# Shaping a minibinder against a 3-keto-disaccharide hydrolase domain

We start with a 68-residue helical minibinder, modeled against a 3-keto-disaccharide hydrolase domain-containing protein from Bacteroidota.

Target: MKRKSKFLYCIILVLLPCFLFGQKQQTLKLSNLYQQGKLKATNKNISIVTNDGEAYLKISEDKKEGIVWLPVKDFKNGTIEVEMRGKDVFQRSFIGLAFHGIDDTTYDAVYCRPFNFFAKDSVRRVHAVQYISHPDFTWEKLRNERNAVFEKSIINPPNPNHWFTMKLVIDNTTVKVYINNAVIPSLTVEKLNKRKVGKIGLFTADSSGGNFKTLQITYH

Starting design: MALFSKFVREKFPEYSEDFFYELEDEAFKYLDENGDLDNDEKAELALEFLKERGLDDLADYLENRGYF

Backbone model:
């Protein structure tokens, strides 16, 4: 009888995609990296907070901006997705990701200003998600010279006091930013430098901290 | 600084770095005492705080540049 059988073919097809994904993706629980002594901070203090059986990394509100560089291989193209939480406090919450980092002064970053997610003023509302390319392209320079090109409002913004996800899709010179798995990016920019590879880090600005749980990297 | 970035401070070299640190601390203390305000209202209050102290040029610079 010739019915050995569509069921066998279905099993084979399911297994092939899983094999390929396992080699290109890395998931980091940031509290675990801290506990393993694998995280270093400049200008900031880092600690663990445990709440209702969940642990997360906390970065302090110390003066000066700080990047917590991750102990991962250099990143070129792919996706970086982080669970993070700021706060709805005027000018005291600047939270995001650094990438293609060389050192504490030389990197790209994308960060959010949660206190602007629901701003009534149209100018402040646009200052919700920001791209920078340090040292040459600060947020001040970009706003003064190319207003609203490297910063945008967030479509359907998250509660500024709650956990949300930010995903960066980095492909050659293009950076697309997605909030809470949105289908449409909140920000799309062309990189303002020729760096094609470097470190990934957690970004918090001067007098600002933040909370971080899980980070996922897909290398392309 | 959260309110007075290095870029802003370089535009107003008549004020020392210590002056800006003290001004920022006072500004945030003043804003915290008005905890019922939303962030749009706090942005306007921060500009008014500066003008009340005779820092109108600094307040106007920040406002016109959309820094708040």
């Amino acid at each position: 009888m010739k019915r050995k059988s569509k069921f066998l073919y279905c099993i084979i097809l399911v297994l092939l995609p899983c094999f390929l994904f396992g080699q290109k993706q890395q998931t980091l629980k940031l509290s675990n990296l801290y506990q393993q002594g694998k995280l270093k901070a400049t200008n900031k203090n880092i600690s663990i907070v445990t709440n209702d059986g969940e642990a997360y990394l906390k970065i302090s509100e110390d003066k000066k901006e700080g990047i917590v560089w991750l102990p991962v291989k250099d990143f070129k193209n792919g996706t970086i997705e982080v669970e993070m939480r700021g706060k709805d406090v005027f000018q005291r919450s600047f939270i995001g990701l650094a990438f293609h980092g060389i050192d504490d002064t030389t990197y790209d970053a994308v960060y959010c200003r949660p206190f602007n997610f629901f701003a009534k003023d149209s100018v402040r509302r646009v200052h919700a998600v920001q791209y920078i390319s340090h040292p040459d392209f600060t947020w001040e320079k970009l706003r003064n010279e190319r207003n609203a090109v490297f910063e945008k409002s967030i479509i359907n913004p998250p509660n500024p006091n709650h956990w949300f996800t930010m995903k960066l899709v980095i492909d050659n010179t293009t950076v697309k930013v997605y909030i809470n798995n949105a289908v449409i990016p909140s920000l799309t920019v062309e990189k303002l430098n020729k760096r094609k590879v470097g470190k990934i880090g957690l970004f918090t600005a001067d007098s600002s901290g933040g909370n971080f749980k899980t980070l996922q990297i897909t290398y392309h | 600084m959260a309110l007075f970035s290095k870029f802003v401070r370089e535009k107003f070299p008549e004020y020392s770095e210590d002056f800006f640190y003290e001004l920022e601390d006072e500004a945030f203390k003043y804003l915290d005492e008005n905890g019922d305000l939303d962030n749009d209202e706090k942005a306007e209050l921060a500009l008014e705080f500066l003008k009340e102290r005779g820092l109108d040029d600094l307040a106007d610079y920040l406002e016109n540049r959309g820094y708040f």

The binder's second and third helices flank target F90, with F28 lying against target Q91 and R92. On the third helix, N39 hydrogen-bonds to target D88 and D40 pairs with target R124. Near the C-terminus, Y67 rests against target W139, E140 and N144.

The structures here are models, so every effect on binding is a prediction. Each trial modifies the best design so far, the incumbent, and is compared with it.

## Trial 1: F7D/K42L

F7D/K42L is predicted to be neutral, so the incumbent stays. In the first helix, D7 gains a hydrogen bond to target T138 but puts a negative charge beside target E140, effects that may offset each other. L42, in the third helix, leans on target F90 as the lysine did.

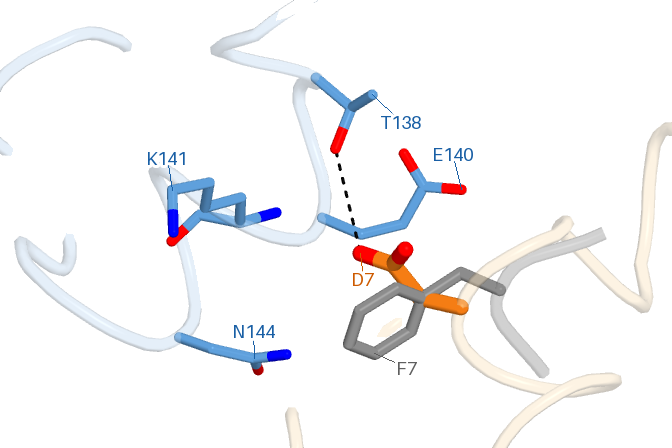
F7D beside target T138, E140, K141 and N144, with the old side chain gray, the new one orange and target residues blue. Dashes in these pictures mark polar contacts in a single prediction; the discussion ignores those that don't recur across predictions.

## Trial 2: L3R/D32Y

With L3R/D32Y, predicted affinity falls sharply, and we drop the pair. Binder L3 lay against target Q91, whereas arginine brings a positive charge near target R92, a plausible source of repulsion. Y32, in the second helix, gains a hydrogen bond to the backbone of target F90, but the binder shifts and M1 loses target D206.

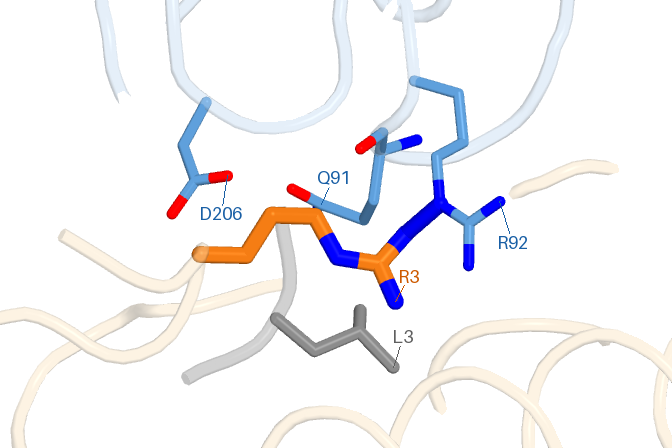
L3R near target Q91, R92 and D206, with the old binder laid onto the new pose.

## Trial 3: Y21M/D38N/F68W

Y21M/D38N/F68W leaves predicted binding essentially unchanged and is not adopted. M21 gives up the contact with target K63, and N38 the salt bridge to target K120. The terminal tryptophan touches target Q91 as well as F90. Either the lost contacts matter little here, or the larger ring compensates.

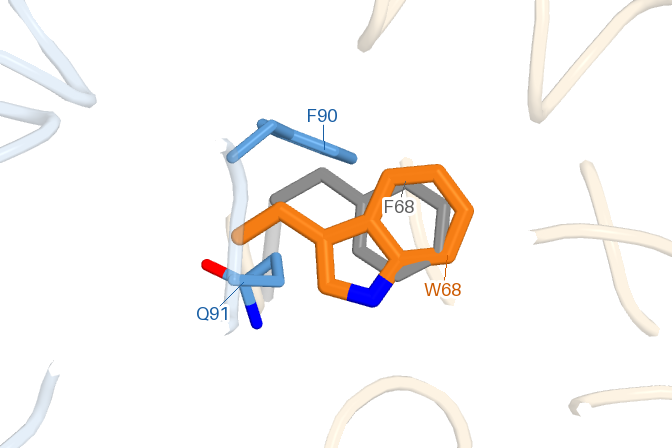
F68W beside target F90 and Q91.

## Trial 4: Y21K/E24T/L31I

Y21K/E24T/L31I is a much poorer predicted binder, and we discard it. Along the second helix, K21 loses target K63, T24 loses a faint contact with target S207, and I31 still meets target F90. Methionine also lost K63 without such a penalty, so lysine's charge or the helix's new β-branched residues are likelier causes.

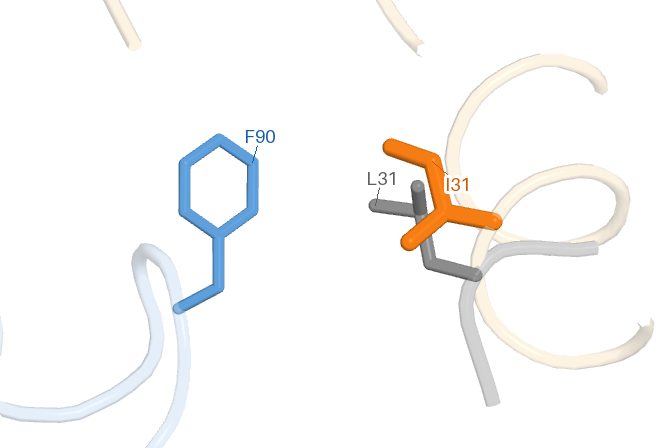
L31I beside target F90.

## Trial 5: D40A/Y61F/G66L

D40A/Y61F/G66L is predicted to be strongly deleterious and is rejected. The model cannot place this binder reliably. Alanine removes the carboxylate that bonded to target R124 and the backbone of target K120 and D121. Leucine may crowd the loop where G66 bonded to target H127 and R143, while Y61 only grazed target N144.

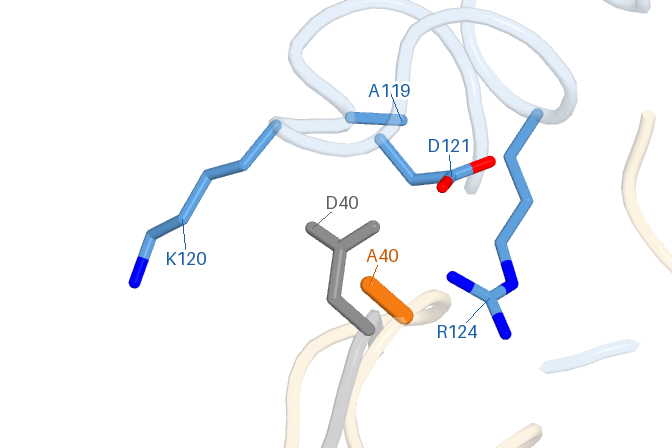
D40A near target A119, K120, D121 and R124, with the variant laid onto the earlier design's pose.

## Trial 6: N39W/G66H/Y67Q

Predicted binding is greatly reduced by N39W/G66H/Y67Q, so the incumbent stands. No dependable placement emerges. Tryptophan probably cannot reproduce the hydrogen bonds from N39 to target D88 and the backbone of target F90 and F115. The binder's tail also loses its flexible glycine and the ring beside target W139, so the cause remains ambiguous.

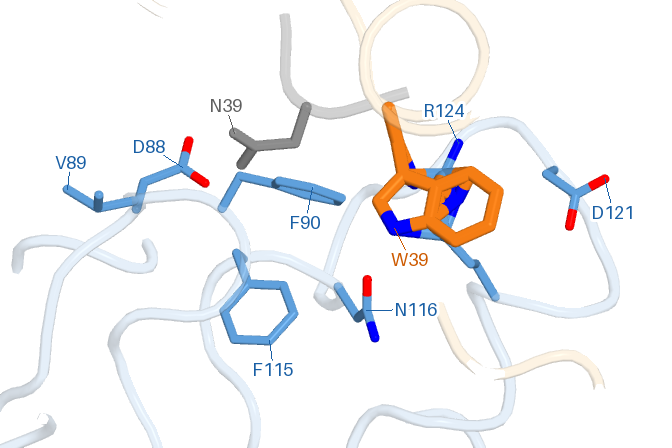
N39W among target D88, F90, F115 and R124.

## Trial 7: A2G/G35P/K42L

A2G/G35P/K42L is computed to be favorable and becomes the incumbent. Where A2 only brushed the target, G2 makes a backbone hydrogen bond to target Q91. Binder Y21 also gains bonds to target D206 and the K64 backbone. P35 stays off the interface but may stiffen its loop, and L42 offers target F90 a nonpolar neighbor. We cannot credit any one substitution.

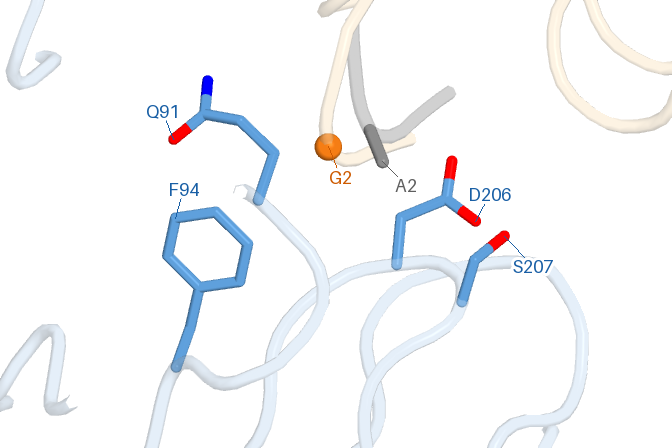
A2G near target Q91, F94, D206 and S207.

## Trial 8: F28V/L42E

Predicted affinity falls steeply with F28V/L42E, which we leave behind. F28 lay across target Q91 and R92, but the shorter valine hardly reaches R92. E42 still touches target F90, though a carboxylate is probably a poor partner for that ring. Binder G2 also loses its bond to target Q91.

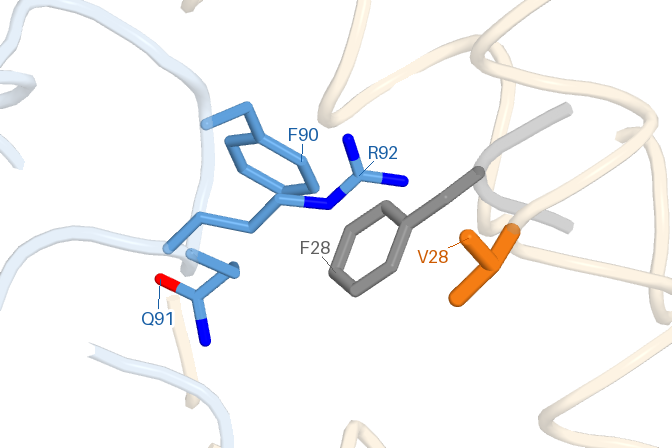
F28V near target F90, Q91 and R92.

## Trial 9: L42M/F68I

L42M/F68I is computed to be neutral, and the incumbent remains. Methionine preserves the nonpolar contact with target F90. I68 merely skims target F90, Q91 and R124, where phenylalanine made firmer contact. Together with the tryptophan result, this suggests a tolerant terminal position.

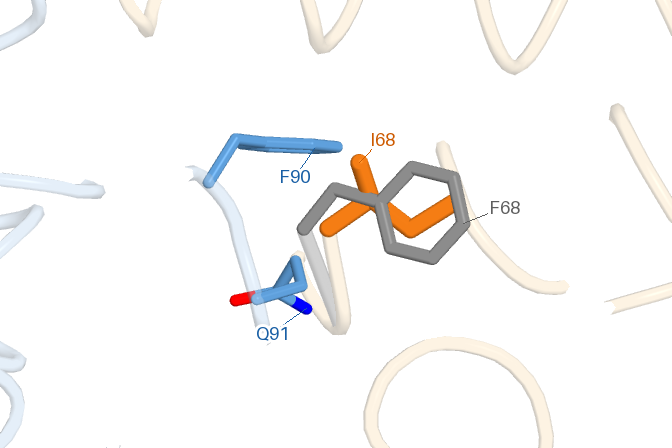
F68I near target F90 and Q91.

## Trial 10: L37K/L58I

L37K/L58I improves predicted binding, and we carry both forward. Neither position, in the loop before the third helix or in the fourth helix, holds a contact with the target before or after. Binder F68 gains target Q91 and N116, while other bonds disappear. The contacts offer no clear explanation, and the effect may be indirect.

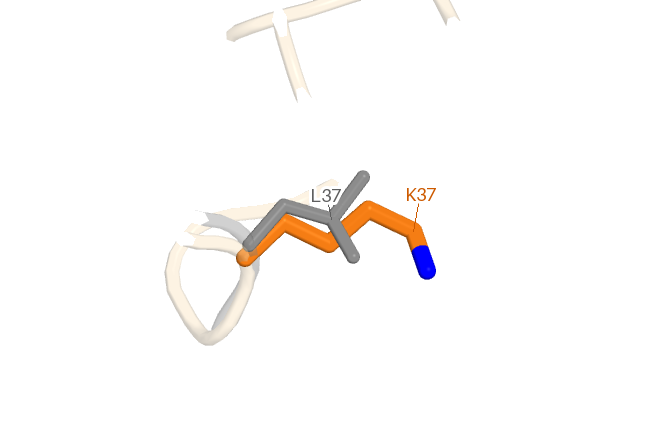
L37K, with no target residue close enough to be drawn.

## Trial 11: K51R/L62I

K51R/L62I is a better predicted binder and takes over as the incumbent. These positions, in the third and fourth helices, also lie off the interface. Yet binder S5 now meets target W139, and the backbones of K6 and F7 hydrogen-bond to target E140, while the tail sheds some contacts. A subtle adjustment of the fold could be responsible.

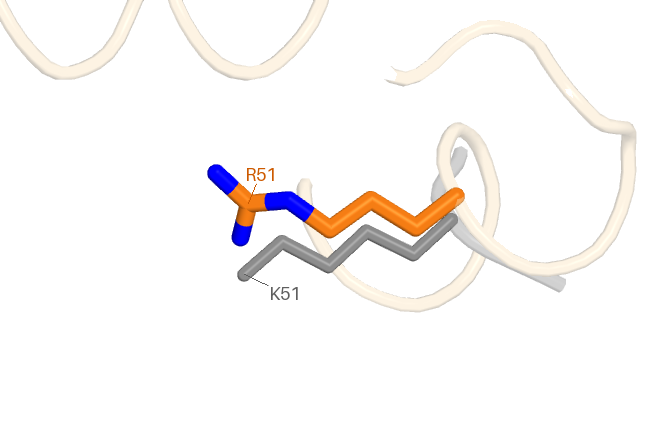
K51R, with no target residue near enough to show.

## Trial 12: F28N/N39D/D40E

F28N/N39D/D40E is computed to be highly unfavorable and goes no further. The model finds no convincing binding arrangement. Position 28 loses the ring that covered target Q91 and R92. D39 would set a negative charge against target D88, and E40 may be too long for the aspartate's bonds around target K120, D121 and R124.

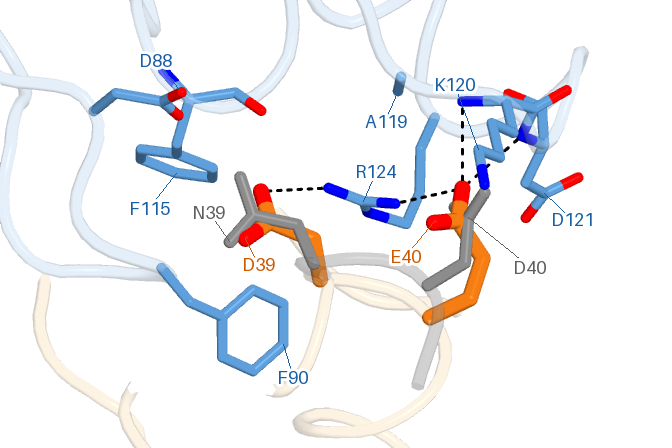
D40E and N39D among target D88, F90, F115, K120, D121 and R124.

## Trial 13: L42R/A43Y/Y67Q

L42R/A43Y/Y67Q greatly reduces predicted binding, so we keep the incumbent. R42 and Y43 still touch target F90, though their bulk may disturb the third helix, as D40 loses its bond to target D121. Q67 trades tyrosine's contacts with target W139, E140 and N144 for a backbone bond to target R143, probably a poor exchange.

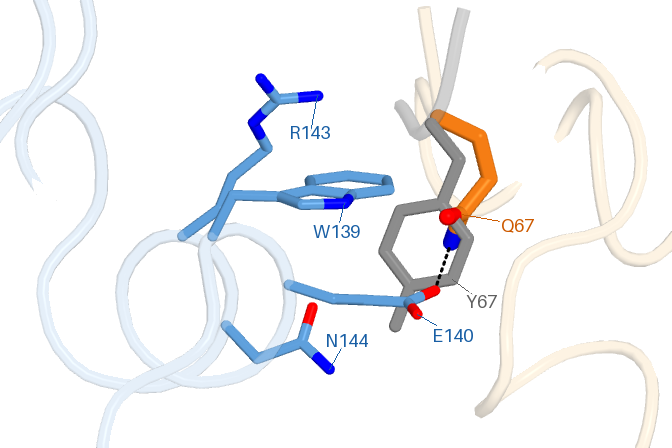
Y67Q near target W139, E140, R143 and N144.

## Trial 14: D38S/A46Y

D38S/A46Y is a far poorer predicted binder and is set aside. Serine loses the salt bridge to target K120, but so did asparagine in a neutral trial. That casts suspicion on Y46, which adds bulk to the third helix yet, like alanine, only grazes target F90. Binder Y21 also loses target D206, and F28 loses target Q91.

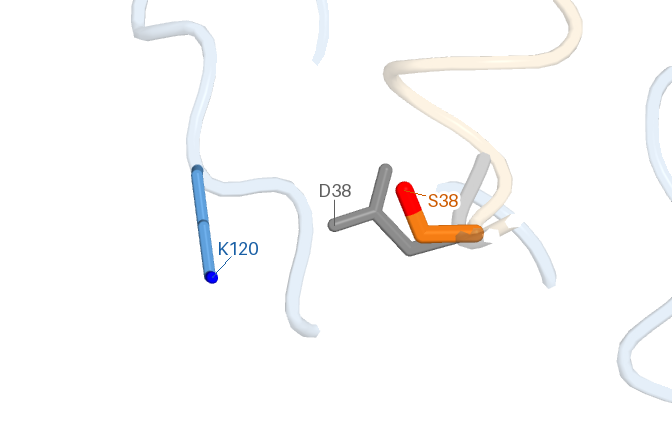
D38S near target K120.

## Trial 15: G2A/A43V

G2A/A43V is predicted to be markedly deleterious, and neither substitution is kept. A2 retains the backbone bond to target Q91, while V43 touches target R124 as well as F90. Elsewhere, binder K6 and F7 lose their backbone bonds to target E140, and Y21 its bond to target D206. The added bulk at either site may unsettle the fit.

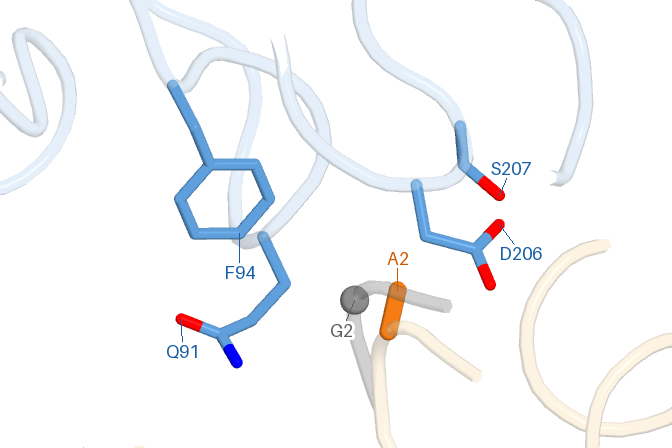
G2A near target Q91, F94, D206 and S207.

## Trial 16: F28Y/Y67V

Predicted affinity falls with F28Y/Y67V, and the incumbent holds. Y28 keeps target R92 and bonds to the backbone of target F90, but gives up Q91. V67 retains target W139 and gains a backbone bond to R143, while losing E140 and N144. The new bonds apparently fail to repay the lost contacts.

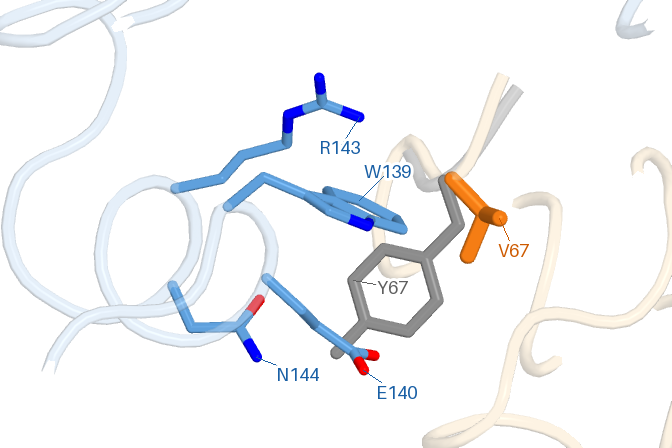
Y67V near target W139, E140, R143 and N144.

## What this target wants from a binder

The best design comes from trial 11 and carries A2G/G35P/L37K/K42L/K51R/L58I/L62I. It is a far better predicted binder than the starting design, and its interface is modeled with confidence.

Final design: MGLFSKFVREKFPEYSEDFFYELEDEAFKYLDENPDKDNDELAELALEFLRERGLDDIADYIENRGYF

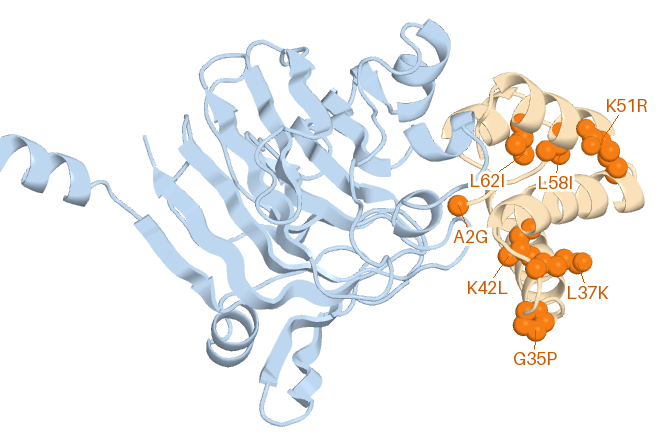
The whole final complex, with the target pale blue, the binder pale orange and side chains that differ from the start as orange spheres.

The predictions favor a nonpolar surround for target F90, built from binder L31, a leucine or methionine at 42, and a small alanine at 43. They favor phenylalanine at 28 against target Q91 and R92, and tyrosine at 67 against target W139, E140 and N144. They also favor short polar anchors: N39 for target D88, and D40 for target R124 and the nearby backbone. Binder position 68 appears more forgiving.

The favored design has glycine at 2 and 66, and its off-interface substitutions suggest that the supporting fold matters too. The predictions argue against arginine at 3 near target R92, aspartate at 39 near target D88, added bulk at 43 or 46, and loss of the rings at 28 and 67. Because substitutions always came in groups, each of these preferences remains an inference.